# Mutating a minibinder against RimI

The target was ribosomal protein S18 acetylase RimI from Alphaproteobacteria.

Target sequence: MQVTFRIAQPSDAERLNHALQRLSDHLGDTHLATPDDLERAGWGDTPVFRAMLAQTDRLVGAAMYVPVFSTRIGGAGVYVSDLWVAPEQRGQHMGQRLLATVLEDAANVWGAMFLKLEVDQGNPDARRFYDRLGFIPAKNQTAMILDQAGCTALRGKP

Starting binder sequence: GKEVRVSLEEDEDGLYHLDVLYREGDDLVVHYFVLKKSELESVPKKFDDEEIKKKIKEAIKKVQ

The two are predicted to dock like this:
């Protein structure tokens, strides 16, 4: 078996979005992003994410990640927002290797010293996977979201 | 600057896990192989870069 891990390029936007669509379908989530949305966000003037691809003769994994900083830890880290592994590769350590490769990249480019992610409480298989890798639950915190309309209201008028 | 790292580990089934890590420009590339011991000697010829080949050969010698 041979797998190549590499940083996604702008020409990968369609393949990346397709992988993320498959992840959204698996999780039962809505997926509104288009390949053009990804291209602008990841490879525009101010890139807001990096992505790692795992490939054999076809794409078999993808991860999307961003830098974070933690005053509690005292350093930079990486937040993995999406982790997709092709169904035929599950149980072959692909998820672990993909995360390890993400961290290798993030350590080099951002000085990342920790890896953070979120897992749905209704996803016990993913939770067990992360537990086996040594992830611990974050401090008792709730993720809070302000949508676009709320953000507009909060900023007020120009 | 090109930094090449190679790791090679044998698993409980006698298969070898080989990672070849380097950068193209600023972008990380990792090649991951799962091989029988007899297949290890074929890996260097999959690469054109002489430093990569050298590092792989060094790692293979350590498990002989």
């Amino acid at each position: 078996m041979q797998v190549t891990f590499r940083i996604a390029q702008p020409s990968d936007a369609e393949r990346l979005n397709h992988a993320l669509q498959r992840l959204s379908d698996h999780l039962g989530d809505t997926h509104l992003a288009t390949p053009d949305d990804l291209e602008r966000a990841g490879w525009g003037d101010t890139p807001v994410f990096r992505a790692m691809l795992a490939q054999t003769d076809r794409l078999v994994g993808a991860a999307m990640y961003v830098p974070v900083f933690s005053t509690r830890i005292g350093g930079a880290g990486v937040y993995v927002s999406d982790l997709w592994v092709a169904p035929e590769q599950r149980g072959q350590h692909m998820g672990q290797r993909l995360l390890a490769t993400v961290l290798e990249d993030a350590a080099n480019v951002w000085g990342a010293m920790f890896l953070k992610l979120e897992v749905d409480q209704g996803n016990p298989d993913a939770r067990r996977f992360y537990d086996r890798l040594g992830f611990i639950p974050a401090k008792n915190q709730t993720a809070m979201i302000l949508d676009q309309a709320g953000c507009t209201a909060l900023r007020g008028k120009p | 600057g090109k930094e090449v790292r190679v790791s090679l580990e044998e698993d409980e089934d006698g298969l070898y896990h080989l990672d070849v890590l380097y950068r193209e420009g600023d972008d990380l590339v990792v090649h991951y192989f799962v091989l029988k011991k007899s297949e290890l000697e074929s890996v260097p010829k999959k690469f054109d870069d002489e430093e990569i080949k050298k590092k792989i050969k060094e790692a293979i010698k350590k498990v002989q």

All structures and binding effects described here were predicted by computation, and none was measured in a laboratory.

## Asp26Gln + Leu28Met + Val30Ala

Predicted binding was weaker than for the starting design. On the binder's third strand, Ala30 kept the backbone hydrogen bond and packing with target Phe5 but no longer reached target Thr101. Met28 added contacts with target Ile7, Met52 and Thr101, while Gln26 lost a faint loop contact with target Arg50. Shrinking Val30 may have cost more than methionine supplied.

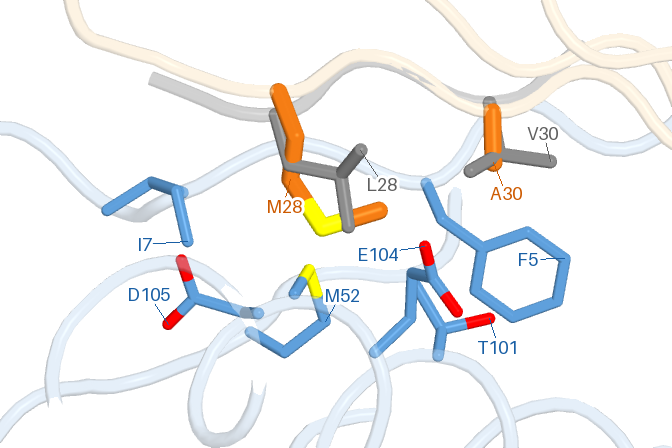
Leu28Met and Val30Ala near target Phe5, Ile7 and Thr101, with old side chains gray, new ones orange and target residues blue. Here and below, any dashes link polar atoms that lie close in one sampled model; the text goes by what most predictions agree on, which may be fewer bonds.

## Arg23Gln + Asp27Tyr + Val29Thr

Predicted affinity was essentially unchanged, and the starting design remained the running best. Gln23 only grazed target Asn108, against which arginine had packed. Tyr27 traded a hydrogen bond to target Gln9 for packing on Ile7 and Gln9, and Thr29 stayed peripheral. Gains and losses may have cancelled.

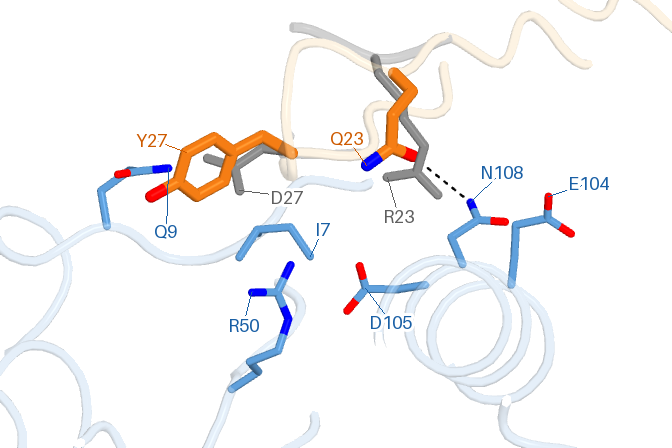
Asp27Tyr and Arg23Gln near target Ile7, Gln9 and Asn108.

## Leu28Tyr + Val30Trp

This pair was predicted to destabilize the complex. Trp30 extended its packing to target Ala100 and Glu104, but Tyr28 lost leucine's close fit against target Glu104 and Asp105. Two bulky rings on the same face of the strand may have crowded each other beside the target helix.

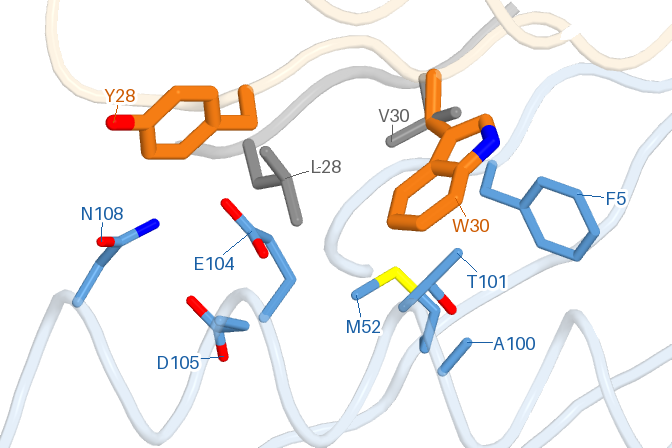
Val30Trp and Leu28Tyr near target Phe5, Ala100, Glu104 and Asp105.

## Arg23Asn + Tyr32Phe + Phe33Ile

The modelled interaction got weaker, and the binder shifted. Asn23 lost target Asn108, and Ile33 lost target Gln2. Phe32 made its backbone hydrogen bond with target Met1 instead of Val3, suggesting that the paired strands had slipped. Binder Leu21 and Leu28 also left target Glu104.

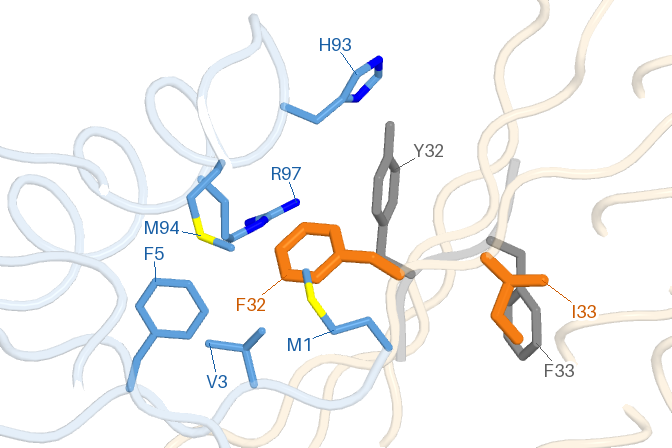
Tyr32Phe and Phe33Ile near target Met1, Val3 and Arg97, with the old binder laid onto the new pose.

## Arg5Lys + Arg23Lys + Phe33His

Predicted binding held about level, and the candidate was not kept. Lys5, on the binder's first strand, lost the salt bridge to target Glu104, and Lys23 only brushed target Asn108. His33 packed on target Gln2 as phenylalanine had. The salt bridge therefore seemed dispensable.

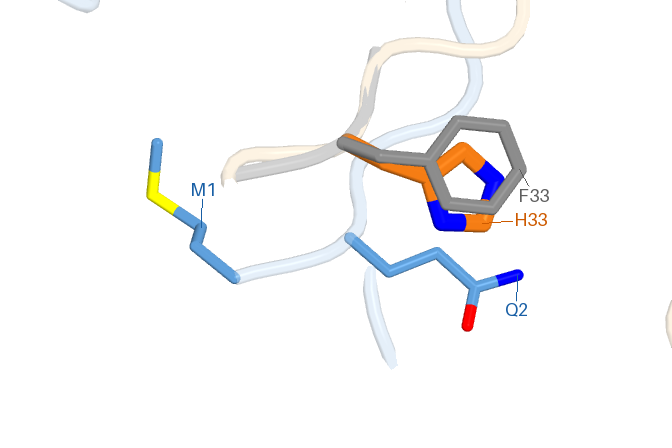
Phe33His beside target Met1 and Gln2.

## Val30Gly + His31Tyr + Val34Ala

These mutations were expected to reduce affinity. Gly30 and Ala34 kept their backbone hydrogen bonds but gave up packing, the former on target Phe5 and Thr101, the latter on target Met1. Tyr31 lay against target Thr4 without histidine's hydrogen bond. Strand pairing apparently needed support from the side chains.

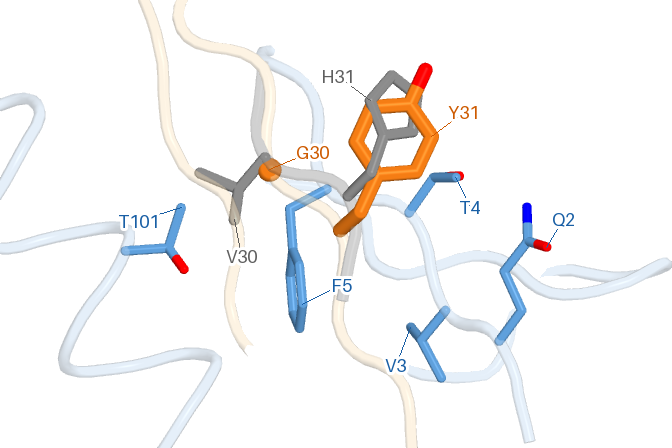
Val30Gly and His31Tyr near target Thr4, Phe5 and Thr101.

## Asp19Leu + Val34Leu

Predicted binding was far weaker, with no reliable placement of the binder. Leucine could not reproduce the salt bridge from Asp19, on the second strand, to target Arg97, and Leu34 enlarged a side chain that had rested on target Met1. Without a trustworthy structure, the cause stayed open.

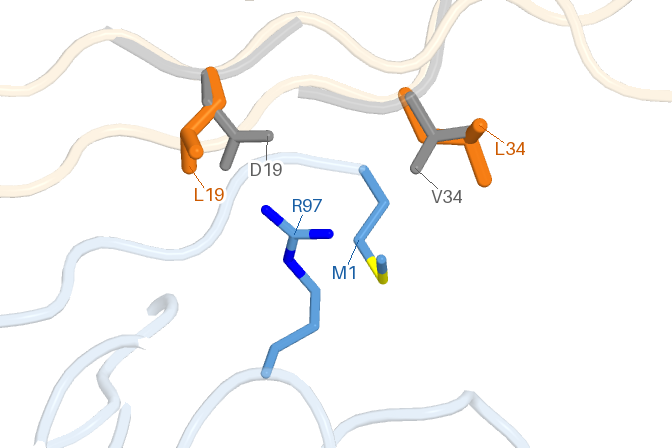
Asp19Leu and Val34Leu near target Arg97 and Met1, with the variant laid onto the earlier pose.

## Val29Ile + Val34Leu

This candidate was predicted to strengthen binding and became the running best. Leu34 kept the backbone hydrogen bond and packing with target Met1, Ile29 remained marginal, and binder His17 gained a hydrogen bond to target Arg97. The longer leucine may have suited the flexible, nonpolar methionine, though its effect was not isolated. Its presence here cast suspicion on Asp19Leu in the previous candidate.

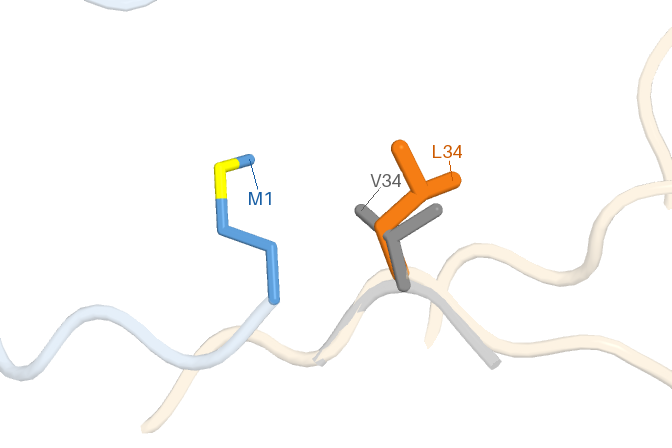
Val34Leu beside target Met1.

## Tyr16Phe + Asp19Val + Lys62Ala

The modelled interaction changed little, so the running best stood. Binder positions 16 and 62 made no lasting target contact before or after. Val19 gave up the salt bridge to target Arg97, and binder His17 lost its hydrogen bond there. Losing Asp19's charge was thus unlikely to explain the Asp19Leu result by itself.

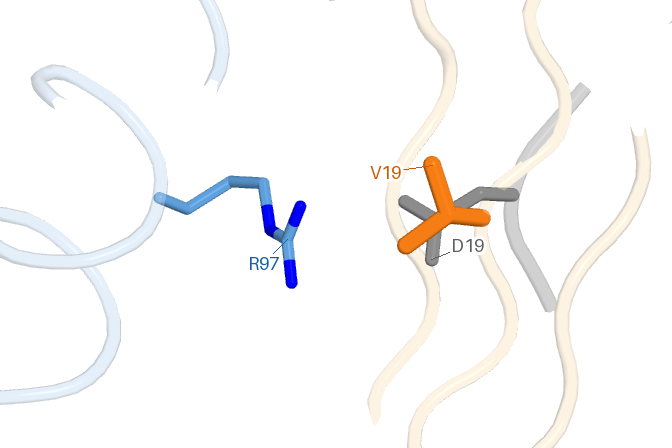
Asp19Val beside target Arg97.

## Val4Ile + Asp19Val + Asp26Asn

Predicted binding was stronger, and all three mutations were carried forward. Ile4 had no steady target contact, Val19 only skimmed target Arg97, and Asn26 stayed loosely near target Ile7 and Arg50. Elsewhere, binder His17, Val30 and Tyr32 gained packing on target His93, Thr101 and Phe5, respectively, while other contacts faded. The mutated residues' own contacts did not explain the gain, although β-branched valine and isoleucine generally suit strands.

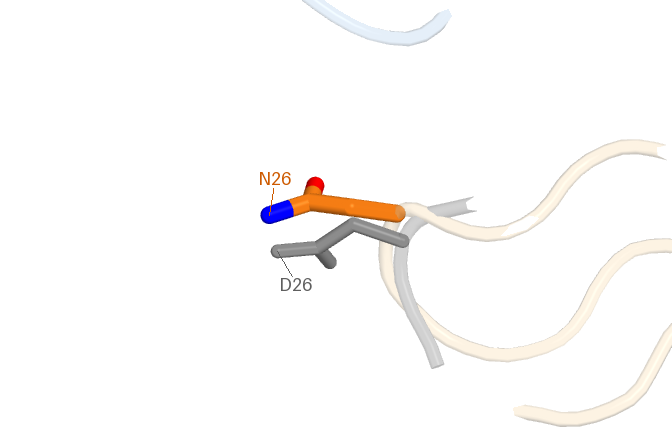
Asp26Asn, with no target residue close enough to be drawn.

## Pro44Ala + Lys45Asp

These mutations had little effect on predicted affinity and were not kept. Both sat in the binder's first helix, without steady target contact. The binder loop at Gly25 and Asn26 picked up contacts with target Asn108, Arg50 and Val109, to no evident benefit.

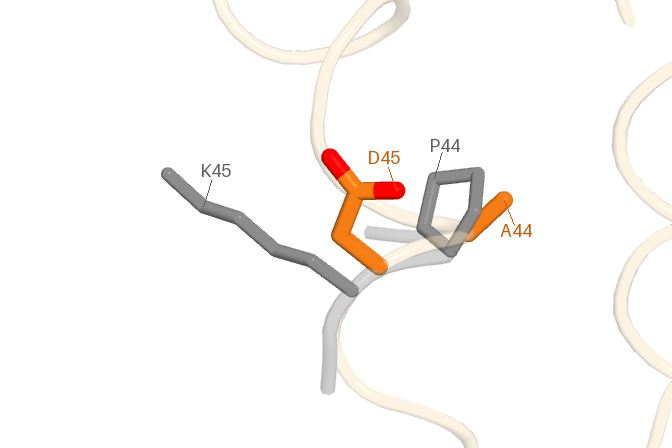
Pro44Ala and Lys45Asp, with no target residue close enough to be drawn.

## Asn26Asp + Leu28Phe + Val30Tyr

This combination was predicted to destabilize the complex severely, leaving no dependable pose. Leu28 had packed on target Ile7, Glu104 and Asp105, and Val30 on target Phe5 and Thr101. Asp26 merely restored the starting loop residue, so crowding by the paired aromatic rings was the likelier cause.

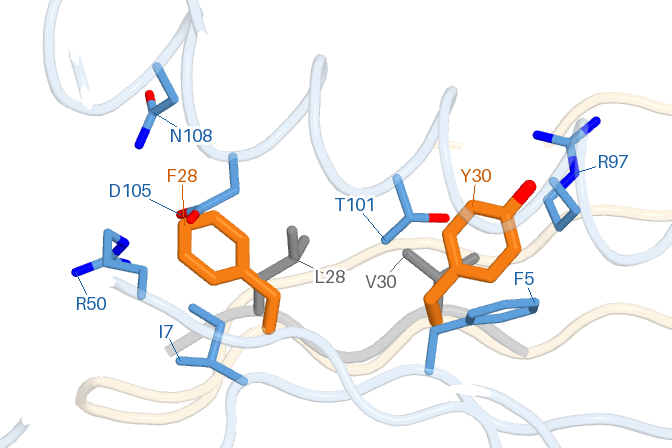
Leu28Phe and Val30Tyr near target Phe5, Ile7, Thr101 and Asp105, with the variant laid onto the earlier pose.

## Arg23Tyr + Ile29Gln + Val30Met

Affinity was expected to fall sharply, and the binder's position was uncertain. Tyr23 removed an arginine that, in the running best, formed a salt bridge with target Glu104 and packed on target Asn108. Gln29 replaced a peripheral residue. Met30 put a long, flexible chain where compact valine had met target Phe5 and Thr101, possibly spoiling that fit.

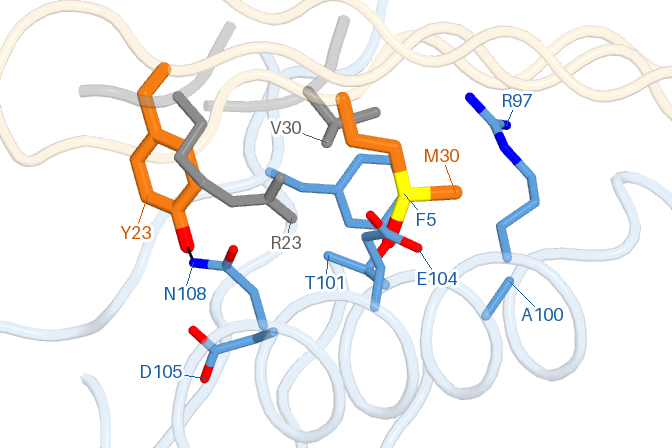
Val30Met and Arg23Tyr near target Phe5, Thr101, Glu104 and Asn108.

## Arg5Lys + Leu21His + Ile29Thr

This candidate was expected to enhance affinity and became the running best. On the second strand, His21 kept leucine's packing on target Glu104 and added a hydrogen bond, plausibly because its polar ring suited the carboxylate. Lys5 lost its salt bridge to that residue, and Thr29 lightly touched target Thr4, Phe5 and Arg6. Binder Arg23 and Gly25 gained hydrogen bonds to target Asn108, as did Asn26 to target Arg50. Lys5 and Thr29 had appeared in neutral candidates, making His21 the likeliest contributor, though it was never tested alone.

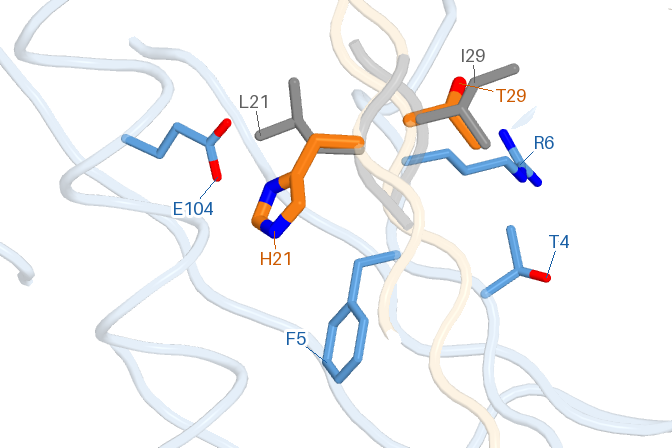
Leu21His and Ile29Thr near target Glu104, Thr4, Phe5 and Arg6.

## Tyr32Asn + Phe33Met + Leu34Phe

The modelled interaction got much weaker. Asn32 kept the backbone hydrogen bond to target Val3 but lost tyrosine's packing on target Met1 and Arg97, along with its hydrogen bond to Arg97. Met33 still lay against target Gln2, while Phe34 packed on target Arg97 instead of Met1. Asparagine was probably too small to replace the tyrosine ring.

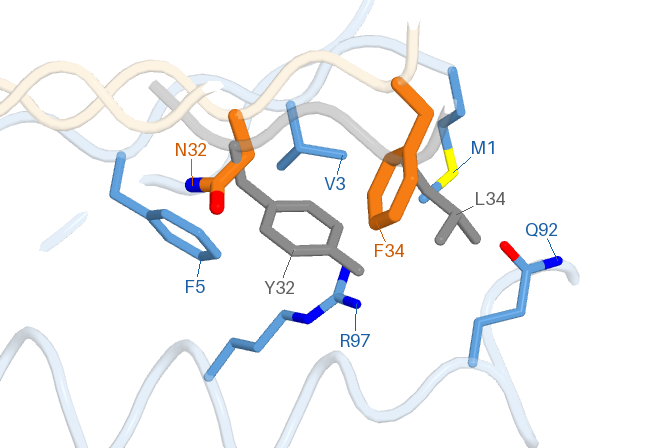
Tyr32Asn and Leu34Phe near target Met1, Val3 and Arg97.

## Gly25Asn + Phe33Tyr + Leu34Phe

These mutations were predicted to weaken binding greatly. Asn25 lost the loop's backbone hydrogen bond to target Asn108, perhaps because the turn relied on glycine's flexibility. Tyr33 and Phe34 still packed on target Gln2 and Met1, but binder Tyr32 lost its contact with Met1. The larger Phe34 may have disturbed its neighbour.

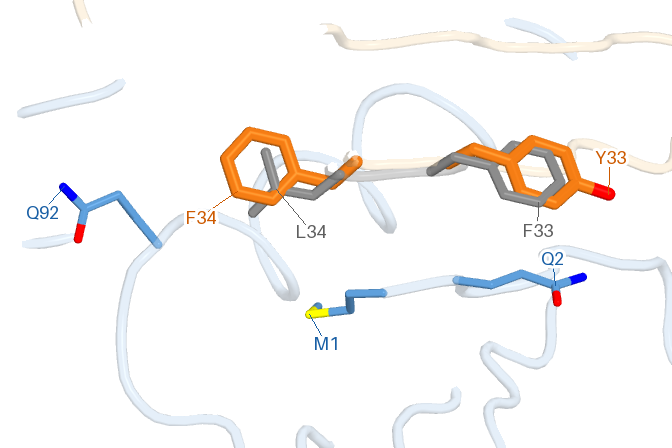
Leu34Phe and Phe33Tyr near target Met1 and Gln2.

## Asn26Ala + Leu28Ala + Tyr32Phe

Predicted binding was far weaker, and no convincing pose emerged. The alanines trimmed side chains that had packed on target Val109, Glu104 and Asp105. Phe32 lacked the hydroxyl available to bond with target Arg97. Several supports went at once, so none could be singled out.

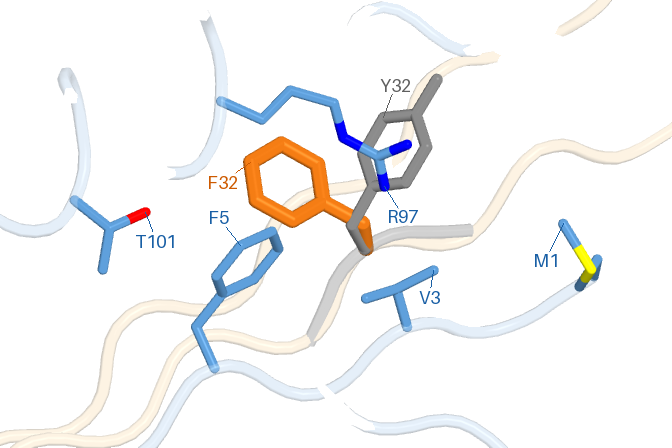
Tyr32Phe near target Met1, Val3 and Arg97.

## Asp27Phe + Val30Phe

This pair was expected to reduce affinity drastically, and the binder could not be placed with confidence. Asp27 had only grazed target Gln9, and a ring at that position had been tolerated earlier. The more probable problem was Phe30, too bulky for valine's place against target Phe5 and Thr101.

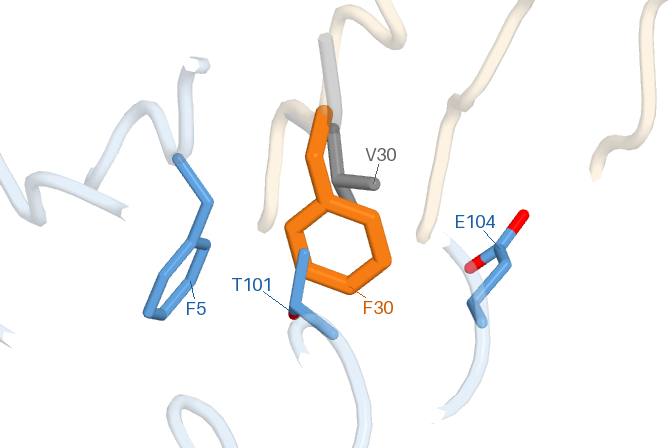
Val30Phe near target Phe5, Thr101 and Glu104, with the variant laid onto the earlier pose.

## Leu28Arg + Leu34Ile + Lys46Glu

The modelled interaction got far weaker, without a credible pose. Arg28 offered a positive charge to target Glu104 and Asp105, but leucine's nonpolar packing may have mattered more. Ile34 changed the branching beside target Met1, and Glu46 reversed a helix charge that had only brushed target Gln2. Their separate effects were unresolved.

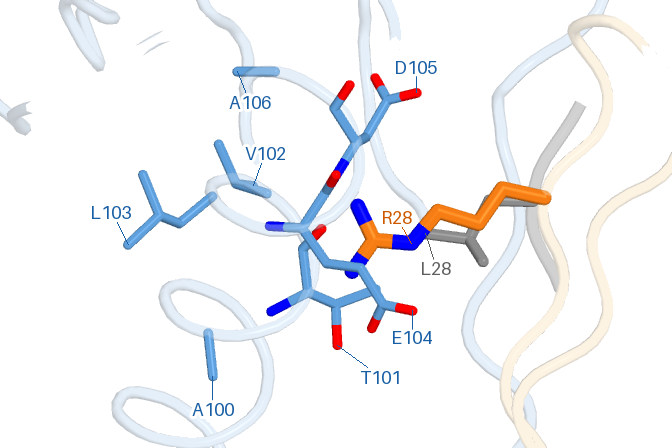
Leu28Arg near target Thr101, Glu104 and Asp105, with the variant laid onto the earlier pose.

## The final design

The overall best carried Val4Ile + Arg5Lys + Asp19Val + Leu21His + Asp26Asn + Val29Thr + Val34Leu. Its predicted binding was far stronger than the starting design's, and its interface was modelled with confidence.

Final binder sequence: GKEIKVSLEEDEDGLYHLVVHYREGNDLTVHYFLLKKSELESVPKKFDDEEIKKKIKEAIKKVQ

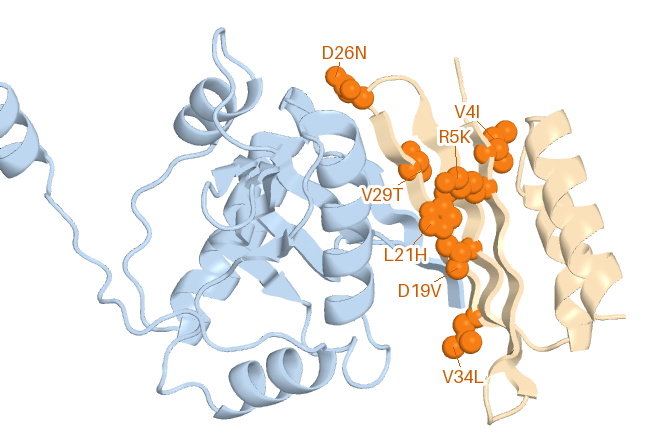
The final complex, with the target pale blue, the binder pale orange and side chains that differ from the start as orange spheres.

## What the predictions favored for RimI

The predictions favored a binder strand paired with the target's first strand, with backbone hydrogen bonds from binder positions 30, 32 and 34 to target Phe5, Val3 and Met1. The preferred side chains were compact valine at 30, tyrosine at 32 to pack and bond with target Arg97, and leucine at 34 against target Met1. On the strand's other face, His31 bonded to target Thr4, and a ring at 33 rested on target Gln2.

Along the target helix, the models preferred binder Leu28 against Glu104 and Asp105, and polar His21 at Glu104. Binder Arg23 and Gly25 met target Asn108, while Asn26 reached target Arg50 and Val109. Salt bridges from binder positions 5 and 19 were dispensable, and position 29 accepted valine, isoleucine or threonine.

The predictions argued against shrinking or enlarging Val30, replacing Leu28 or Tyr32, and putting alanine or phenylalanine at 34. Every candidate with such a change had weaker predicted binding, although each also carried other mutations, so these preferences remained inferences.